The target is Cys-tRNA(Pro)/Cys-tRNA(Cys) deacylase, an editing enzyme that removes cysteine from charged tRNA. The site was a largely acidic surface with a few nonpolar side chains set into it.

Target sequence: MSRTTVATLALAKAGIAFSACPYDYDPDAPRIGLQAAEALGRSPDQVFKTLMAEVDGKPVCVVVPSDREVSMKKLAAAFGGKSAQMMKPADAERLTGFKVGGISPFGQRRTVPTAMDETAELFEELLINGGQRGLLVGLKPADAVRAAQMRLVDLVA

Starting design, a 65-residue minibinder: MTPKEEFEKEYYPIMKALLHAFRAGEITPEQFYEKNAKEVESSPLSEKEKAAYIKDIKGFLARQQ

Predicted starting complex, target first:
């Protein structure tokens, strides 16, 4: 599996240190949200998934622990909106340039407002989607925040 | 669900509540450490897993001013 993606290139161009963390992606795993954490021997609290959503019809990027669900009310409030919903897979792929299951907050085709769950800063290192299925990147929370201009806020249901 | 998985599910909201209290100035760094460490140390996690959580909690506090 190639460890170079649009996401890893974006991090490298920004001068951000990261590690590539490949794992055997199984689309049929019984617990998709725990698959990467188990494969890499990491706490599910520090392995984050990247989802695309809309707040009042405007696209946003949401980064939360992989075994948690996003609260639509908290997401809407985070961006000063009234309602939020998950983006349809085809729309998310078109907007970001990534495939679902590998969407990264780094190197998206178009920059959108991005929020990450506030618990991220408790860890020395986060594992975040690396721009293709079966690839995470390990980096410091502060570097992730800087790379994608994230706001840290309570997003979990 | 395994005891480890159950602990991780239940600890997350506690950890988040303590983070909110710390940011609001409602608890001291020592209280933040003690309350999180109590949850981790009493958990069914392995000693290695407990040490990793404790290291992250200490690291977080070290990064604060």

On the target, the site centred on the stretch from D117 to E124, which mixes carboxylates with T119, L122 and F123. It also took in S43, D45, R68 and the end of the chain from D154 to A157. The binder met this surface with helices 1 and 3. Structures and outcomes alike came from computation, and none was measured. Each mutant was built on the best design so far, called the current lead, and compared with it.

## Mutant 1: H20A

In helix 1 of the binder, H20 hydrogen-bonded to target E118 and rested against both E118 and D154. H20A came out behind the starting design in the prediction. Alanine kept no steady contact with the target, probably because a methyl group can neither reach those carboxylates nor donate a hydrogen bond. Histidine was retained.

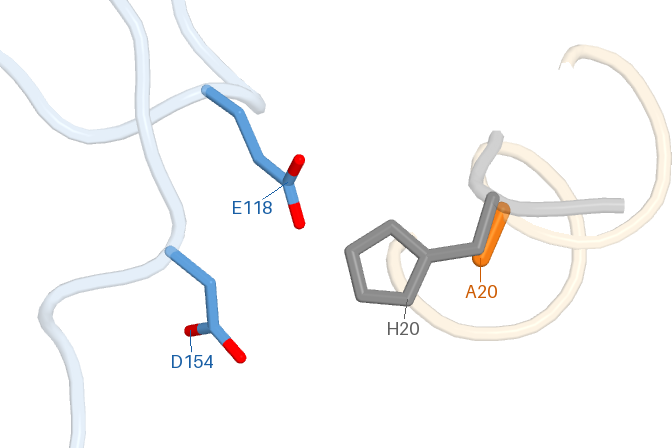
H20A beside target E118 and D154, with the old side chain in gray, the new one in orange and target residues in blue. These views use one predicted model apiece and draw its polar contacts as dashes; the discussion ignores those that don't recur across predictions.

## Mutant 2: M15K

M15, also in binder helix 1, lay against target T119 and L122. The prediction put M15K ahead, and it became the current lead. Lysine kept both contacts and added a salt bridge to target D45, although binder L19 lost its contact with target L122. The likely benefit was that lysine's carbon chain could stand in for methionine while its charged tip reached an acid.

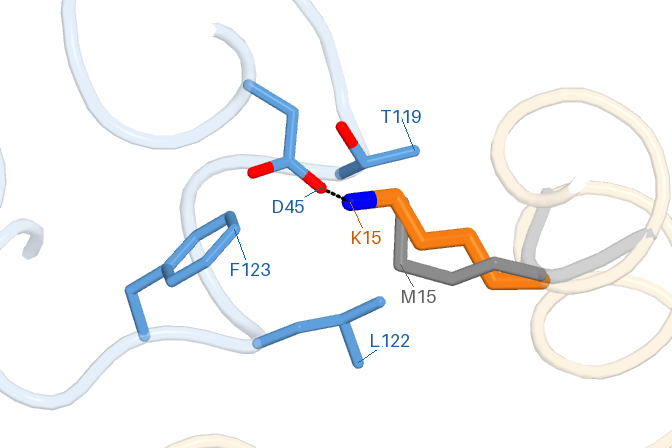
M15K with target D45, T119, L122 and F123.

## Mutant 3: Q31E

Binder Q31 sat in helix 2 and made no lasting contact with the target. Q31E finished about level with the current lead and was not kept. Glutamate made no contact either, so the added charge was presumably too far from the site to matter.

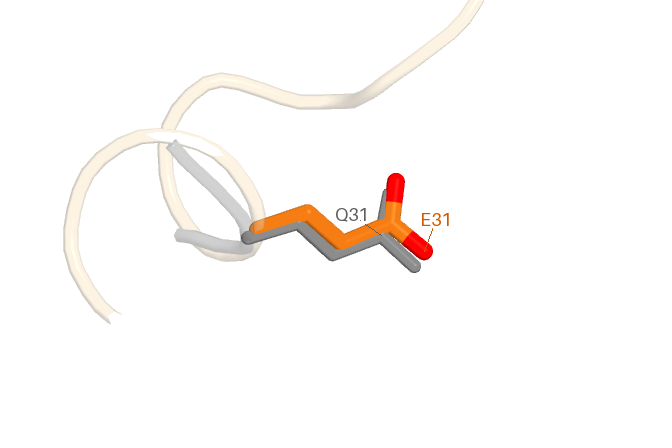
Q31E, with no target residue near enough to be drawn.

## Mutant 4: P13F

P13 in binder helix 1 only grazed target R68. P13F came out ahead in the prediction and was carried forward with M15K. Phenylalanine merely brushed target R68 and A157, and binder K15 lost its packing against target T119, so the contacts do not explain the gain. Removing proline, which lacks a backbone hydrogen-bond donor, may have favored a more regular helix.

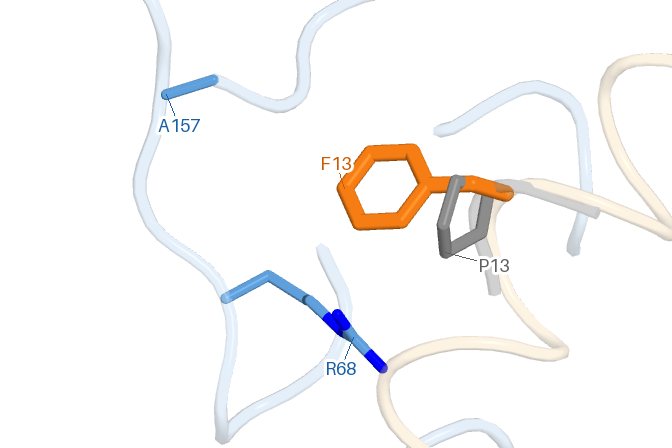
P13F with target R68 and A157.

## Mutant 5: D56K

In binder helix 3, D56 leaned on target F123 and hydrogen-bonded to the backbone of target E124, despite lying near that residue's negative charge. D56K fell far behind in the prediction. Lysine kept the F123 contact and formed a salt bridge to target D45 and a hydrogen bond to target Q46. However, the backbone bond disappeared, as did the bond from binder Y53 to target S43. The new pairings apparently could not replace the arrangement that aspartate supported.

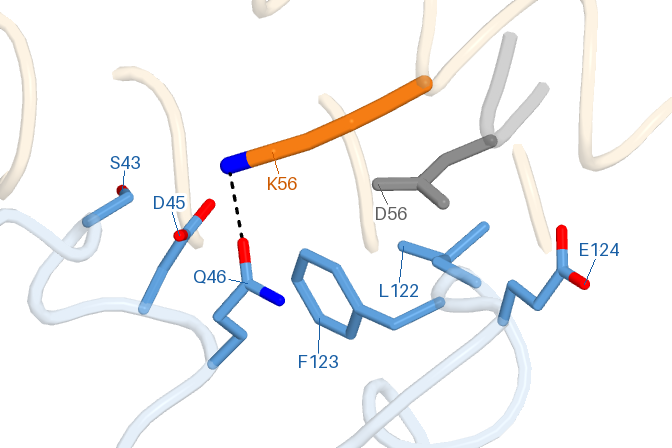
D56K with target S43, D45, Q46, L122, F123 and E124.

## Mutant 6: K16M

K16 in binder helix 1 ran along target E118, T119 and D154 and formed a salt bridge with D154, close to the like charge of target K74. With K16M, the design came out far behind in the prediction. Methionine preserved the packing but not the salt bridge, which suggests that the positive charge was worth much more than relief from K74.

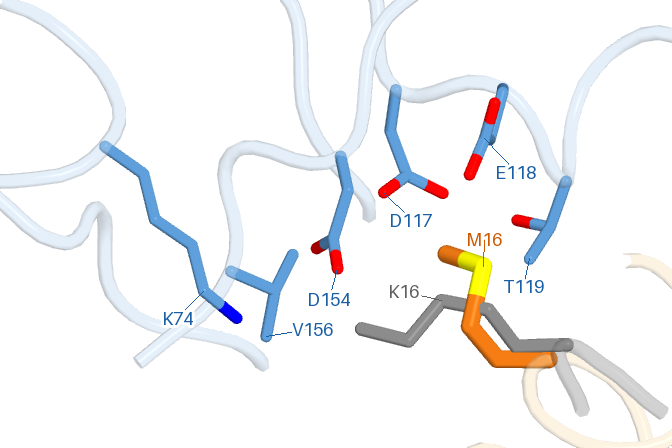
K16M among target K74, E118, T119 and D154.

## Mutant 7: K16E

K16E reversed the charge of the same binder lysine, the partner of target D154. It too landed far behind the current lead. The binder could not be placed with confidence, so no new contacts can be described. Repulsion from target E118 and D154 is a plausible cause.

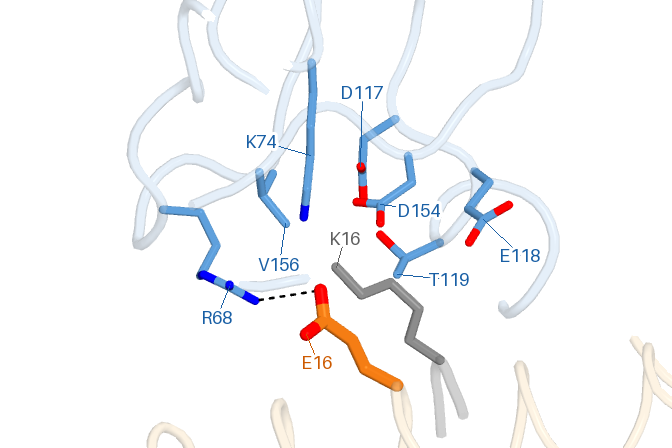
K16E with nearby target residues, including K74, D117, E118 and D154.

## Mutant 8: K9E+Y12F+K55N

Binder Y12, in helix 1, nestled among target D45, R68, D117, T119 and V156 and hydrogen-bonded to D117. Binder K9 and K55 had only glancing contact with target R68 and E124, respectively. The prediction placed K9E+Y12F+K55N far behind.

E9 gained a salt bridge to target R68, N55 had no steady partner, and binder E5 lost its salt bridge to target R31. F12 packed against target P65, R68, T119 and V156 without the bond to D117. The missing hydroxyl may have contributed, but this mutant could not separate the three changes.

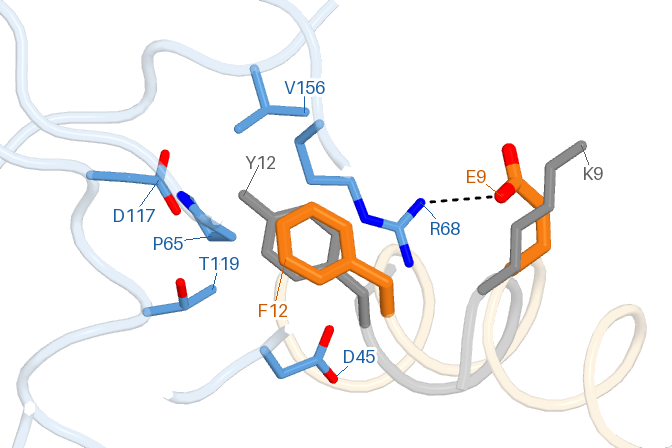
Y12F and K9E with target D45, P65, R68, D117, T119 and V156.

## Mutant 9: K55H

K55 lay in binder helix 3, just within reach of target E124. K55H left the prediction essentially unchanged, and lysine stayed. Histidine made the same faint contact, consistent with a rim position that contributed little.

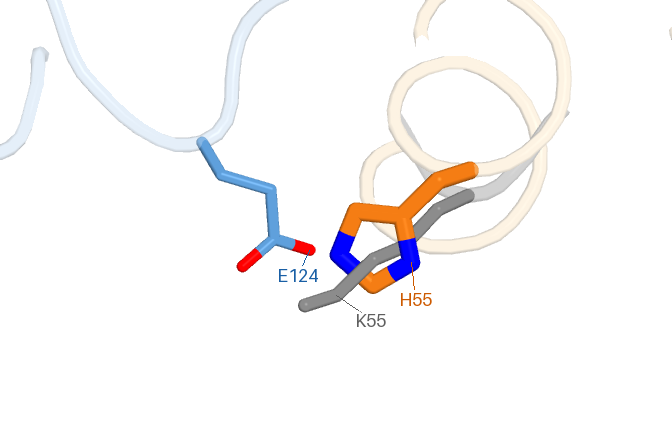
K55H beside target E124.

## Mutant 10: F60M

The ring of F60, in binder helix 3, rested on target E121 and L122. F60M came out far behind in the prediction. Methionine held on to L122 alone, while binder L19 picked up contact with target E121. A broad, rigid ring probably covered this patch better than a thin, flexible chain could.

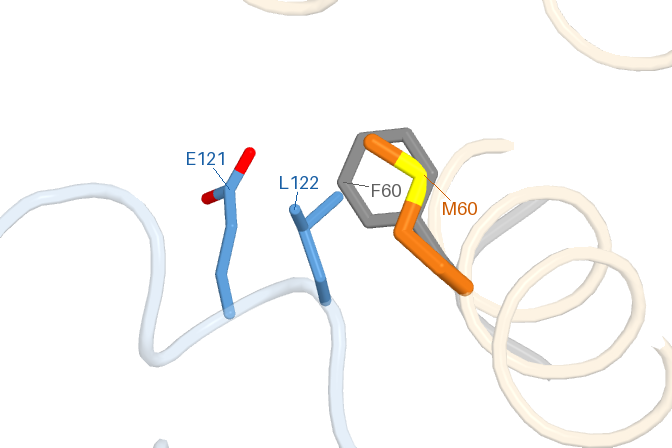
F60M against target E121 and L122.

## Mutant 11: E8D+L19I+D56T

In binder helix 1, E8 made a backbone hydrogen bond to target R68 and sat near the like charge of target D45, while L19 packed against target E118. Binder D56 held the backbone of target E124. Together, E8D+L19I+D56T dropped far behind the current lead.

D8 kept its bond but lay near another acid, target D67, and I19 only skimmed the surface. T56 packed against target L122 and F123 without the backbone bond. That loss echoed D56K, though weaker packing at binder position 19 could also have mattered.

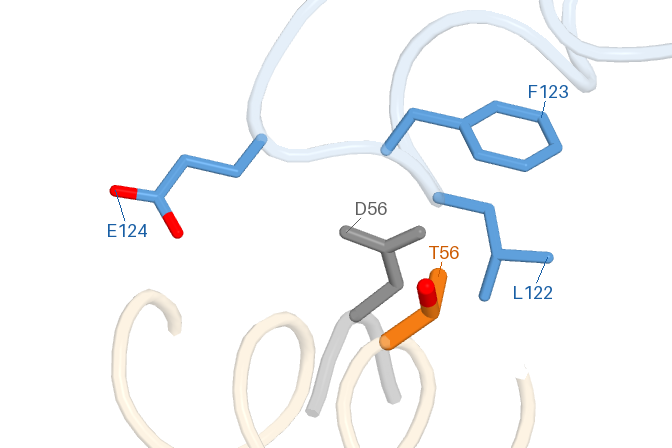
D56T with target L122, F123 and E124.

## Mutant 12: K16I

K16I put a branched nonpolar residue in place of the binder lysine that lay along target E118 and T119 and paired with D154. The predicted result was far behind. Isoleucine still touched E118 and T119 but lost both the packing and the salt bridge with D154. All three replacements at this position removed the positive charge, the simplest explanation for their shared outcome.

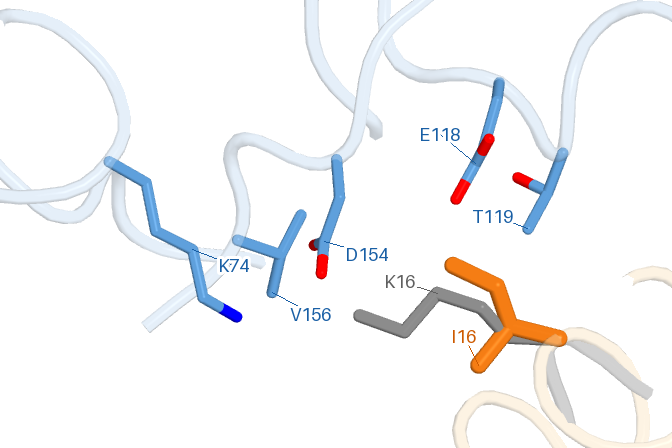
K16I with target K74, E118, T119, D154 and V156.

## Mutant 13: E5Q

Near the start of binder helix 1, E5 formed a salt bridge with target R31. E5Q came out about even in the prediction and was not adopted. Glutamine retained only a slight touch on R31. This salt bridge thus seemed dispensable, perhaps because water competes well for charges at the edge of an interface.

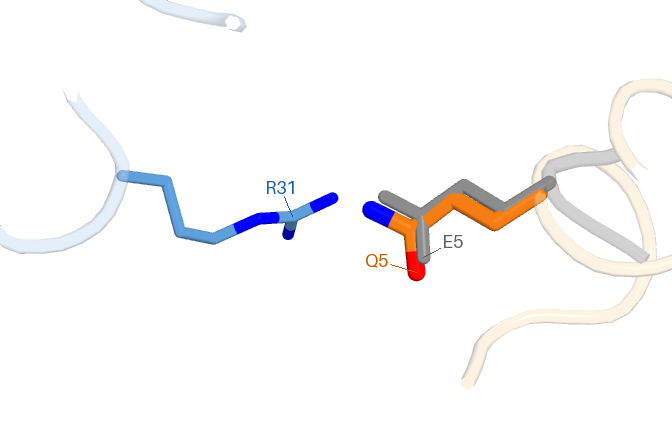
E5Q beside target R31.

## Mutant 14: L19F+Y53E+D56I

Binder L19 contacted target E118. In binder helix 3, Y53 hydrogen-bonded to target S43, and D56 engaged target F123 and the E124 backbone. L19F+Y53E+D56I ended far behind in the prediction.

F19 packed against target E121 and L122 instead, E53 had no stable contact, and I56 kept only target F123. Losing hydrogen bonds at both helix 3 positions may have outweighed any benefit from the new ring, but no single change can be blamed.

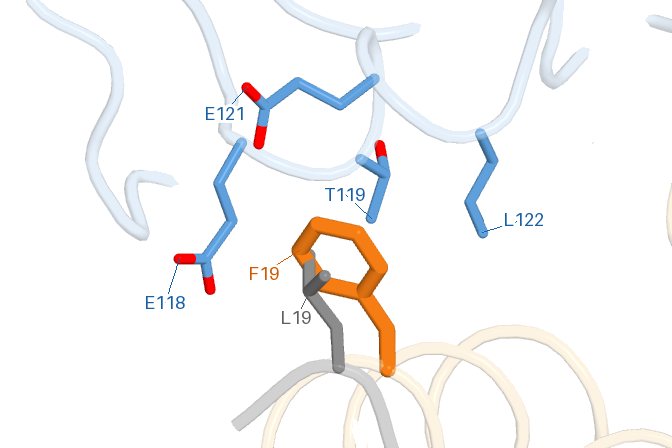
L19F with target E118, T119, E121 and L122.

## Mutant 15: Y12F+K55A+D56N

Binder Y12 and D56 hydrogen-bonded to target D117 and the E124 backbone, respectively, while binder K55 scarcely reached E124. The prediction left Y12F+K55A+D56N far behind. F12 and N56 both remained packed against the target, but neither kept its hydrogen bond, and A55 made no steady contact. Binder Y53 also lost its bond to target S43. Preserving approximate shape at positions 12 and 56 was apparently not enough in this combination.

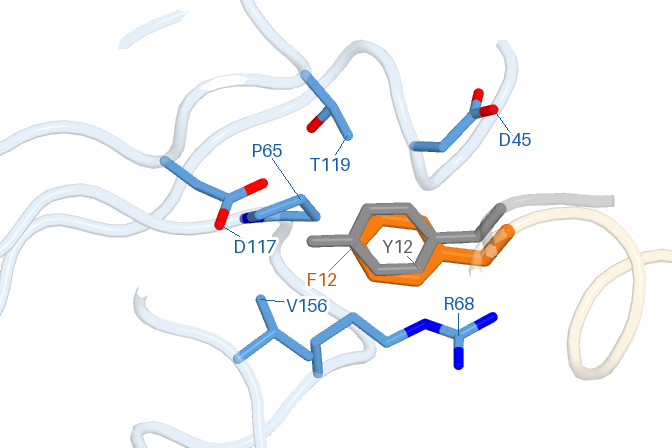
Y12F with target D45, P65, R68, D117, T119 and V156.

## Mutant 16: Y12F

Made alone, Y12F removed just the hydroxyl from the binder tyrosine that bonded to target D117. It came out behind in the prediction, by less than the two combinations that contained it. The ring again settled against target P65, R68, T119 and V156. Binder K16 gained a salt bridge to target D117, and binder Y53 lost its bond to target S43. The hydroxyl therefore appeared useful in itself, and the accompanying changes probably deepened the losses in mutants 8 and 15.

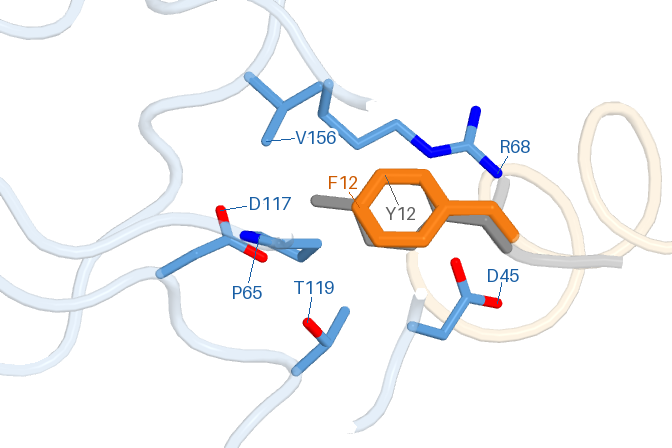
Y12F alone, among target D45, P65, R68, D117, T119 and V156.

## Mutant 17: E8D+L19I+R63F

R63, at the end of binder helix 3, hydrogen-bonded to the backbone of target E121 and F123. Binder E8 had its backbone bond to target R68, and binder L19 lay on target E118. E8D+L19I+R63F finished far behind the current lead, with no reliable placement of the binder. A phenylalanine side chain cannot make arginine's hydrogen bonds, which may have contributed. However, E8D and L19I were also present in mutant 11, so the cause remained unresolved.

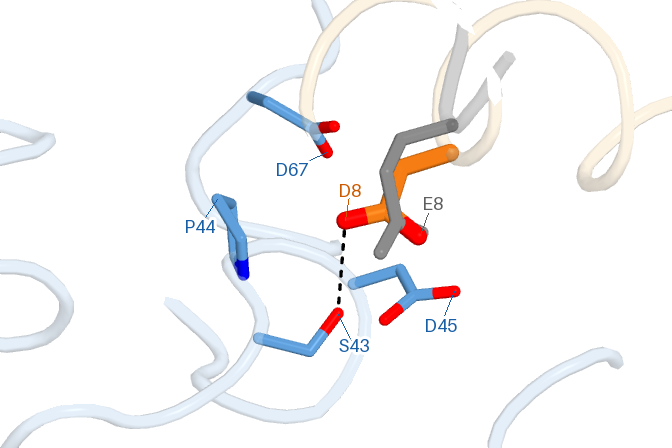
E8D with target S43, P44, D45 and D67.

## Mutant 18: E10R+F13W+K55R

E10 in binder helix 1 had no steady target partner. Binder F13 lightly touched target R68 and A157, and binder K55 grazed target E124. E10R+F13W+K55R came out ahead in the prediction, and all three changes joined the current lead.

W13 packed against target V156 and A157, and binder K16 added a salt bridge to target E118. R10 still had no partner, and R55 remained marginal. The larger ring offers the most direct explanation, but a more positive binder may also have suited the acidic site, and none of these changes was tested alone.

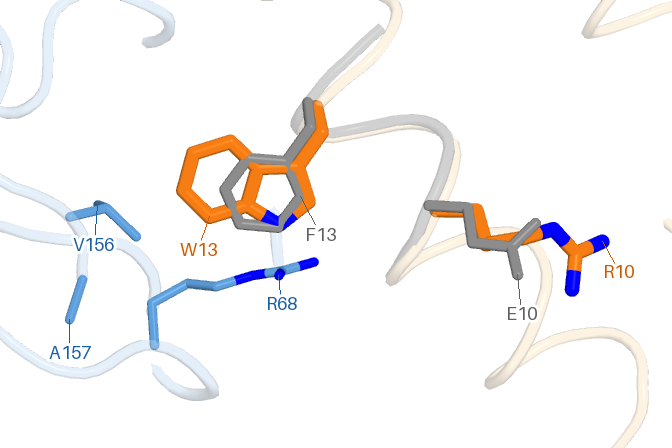
F13W and E10R with target R68, V156 and A157.

## Mutant 19: L19Y+D56R+R63L

Binder L19 rested on target E118, and binder D56 held target F123 and the E124 backbone. Binder R63 bonded to the backbone of target E121 and F123 and formed a salt bridge with E124. With L19Y+D56R+R63L, the design fell far behind in the prediction. Its placement was too uncertain to assign contacts. Replacing both residues that gripped this stretch of target backbone is a likely cause, although the bulkier tyrosine may have played a part.

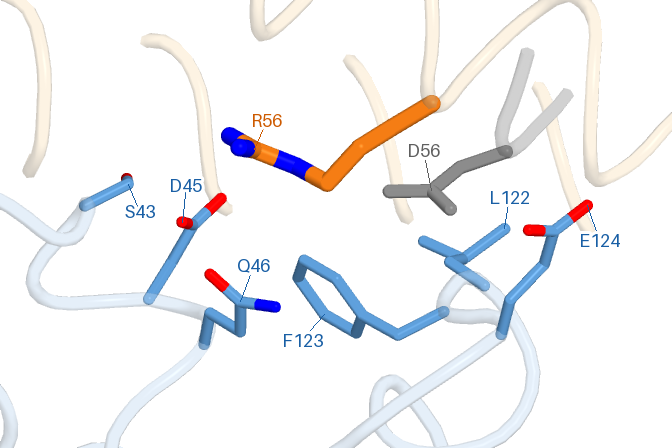
D56R with target S43, D45, Q46, L122, F123 and E124.

## The final design and what the predictions favor

The best design was mutant 18, which carried E10R+P13W+M15K+K55R relative to the start. It came out far ahead of the starting design in the prediction, with a confidently modelled interface.

Final sequence: MTPKEEFEKRYYWIKKALLHAFRAGEITPEQFYEKNAKEVESSPLSEKEKAAYIRDIKGFLARQQ

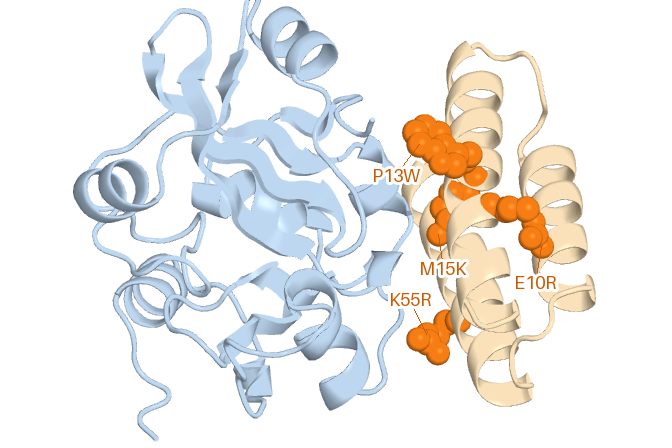
The final complex, with the target in pale blue, the binder in pale orange and the side chains that differ from the start as orange spheres.

Along binder helix 1, the predictions favored positive charges and hydrogen-bond donors placed against particular target acids: K16 at D154 and E118, K15 at D45, H20 at E118, and the Y12 hydroxyl at D117. At binder position 13, phenylalanine was preferred to proline, and tryptophan reached target V156 and A157 as part of the best combination.

Along helix 3, they favored an aromatic ring at position 60, over target E121 and L122, and aspartate at 56, bonded to the target E124 backbone. Binder L19, Y53 and R63 are sensible to retain, though they were changed only in combinations. Positions 5, 31 and 55 tolerated the single changes tried.

The changes to avoid were those that removed the charge at binder position 16, the ring at 60 or the hydrogen bonds at 12, 20 and 56. Even on this acidic surface, extra positive charge was favored only in some places: lysine reached target D45 from either position 15 or 56, but came out ahead only at 15, where it also preserved the old residue's contacts.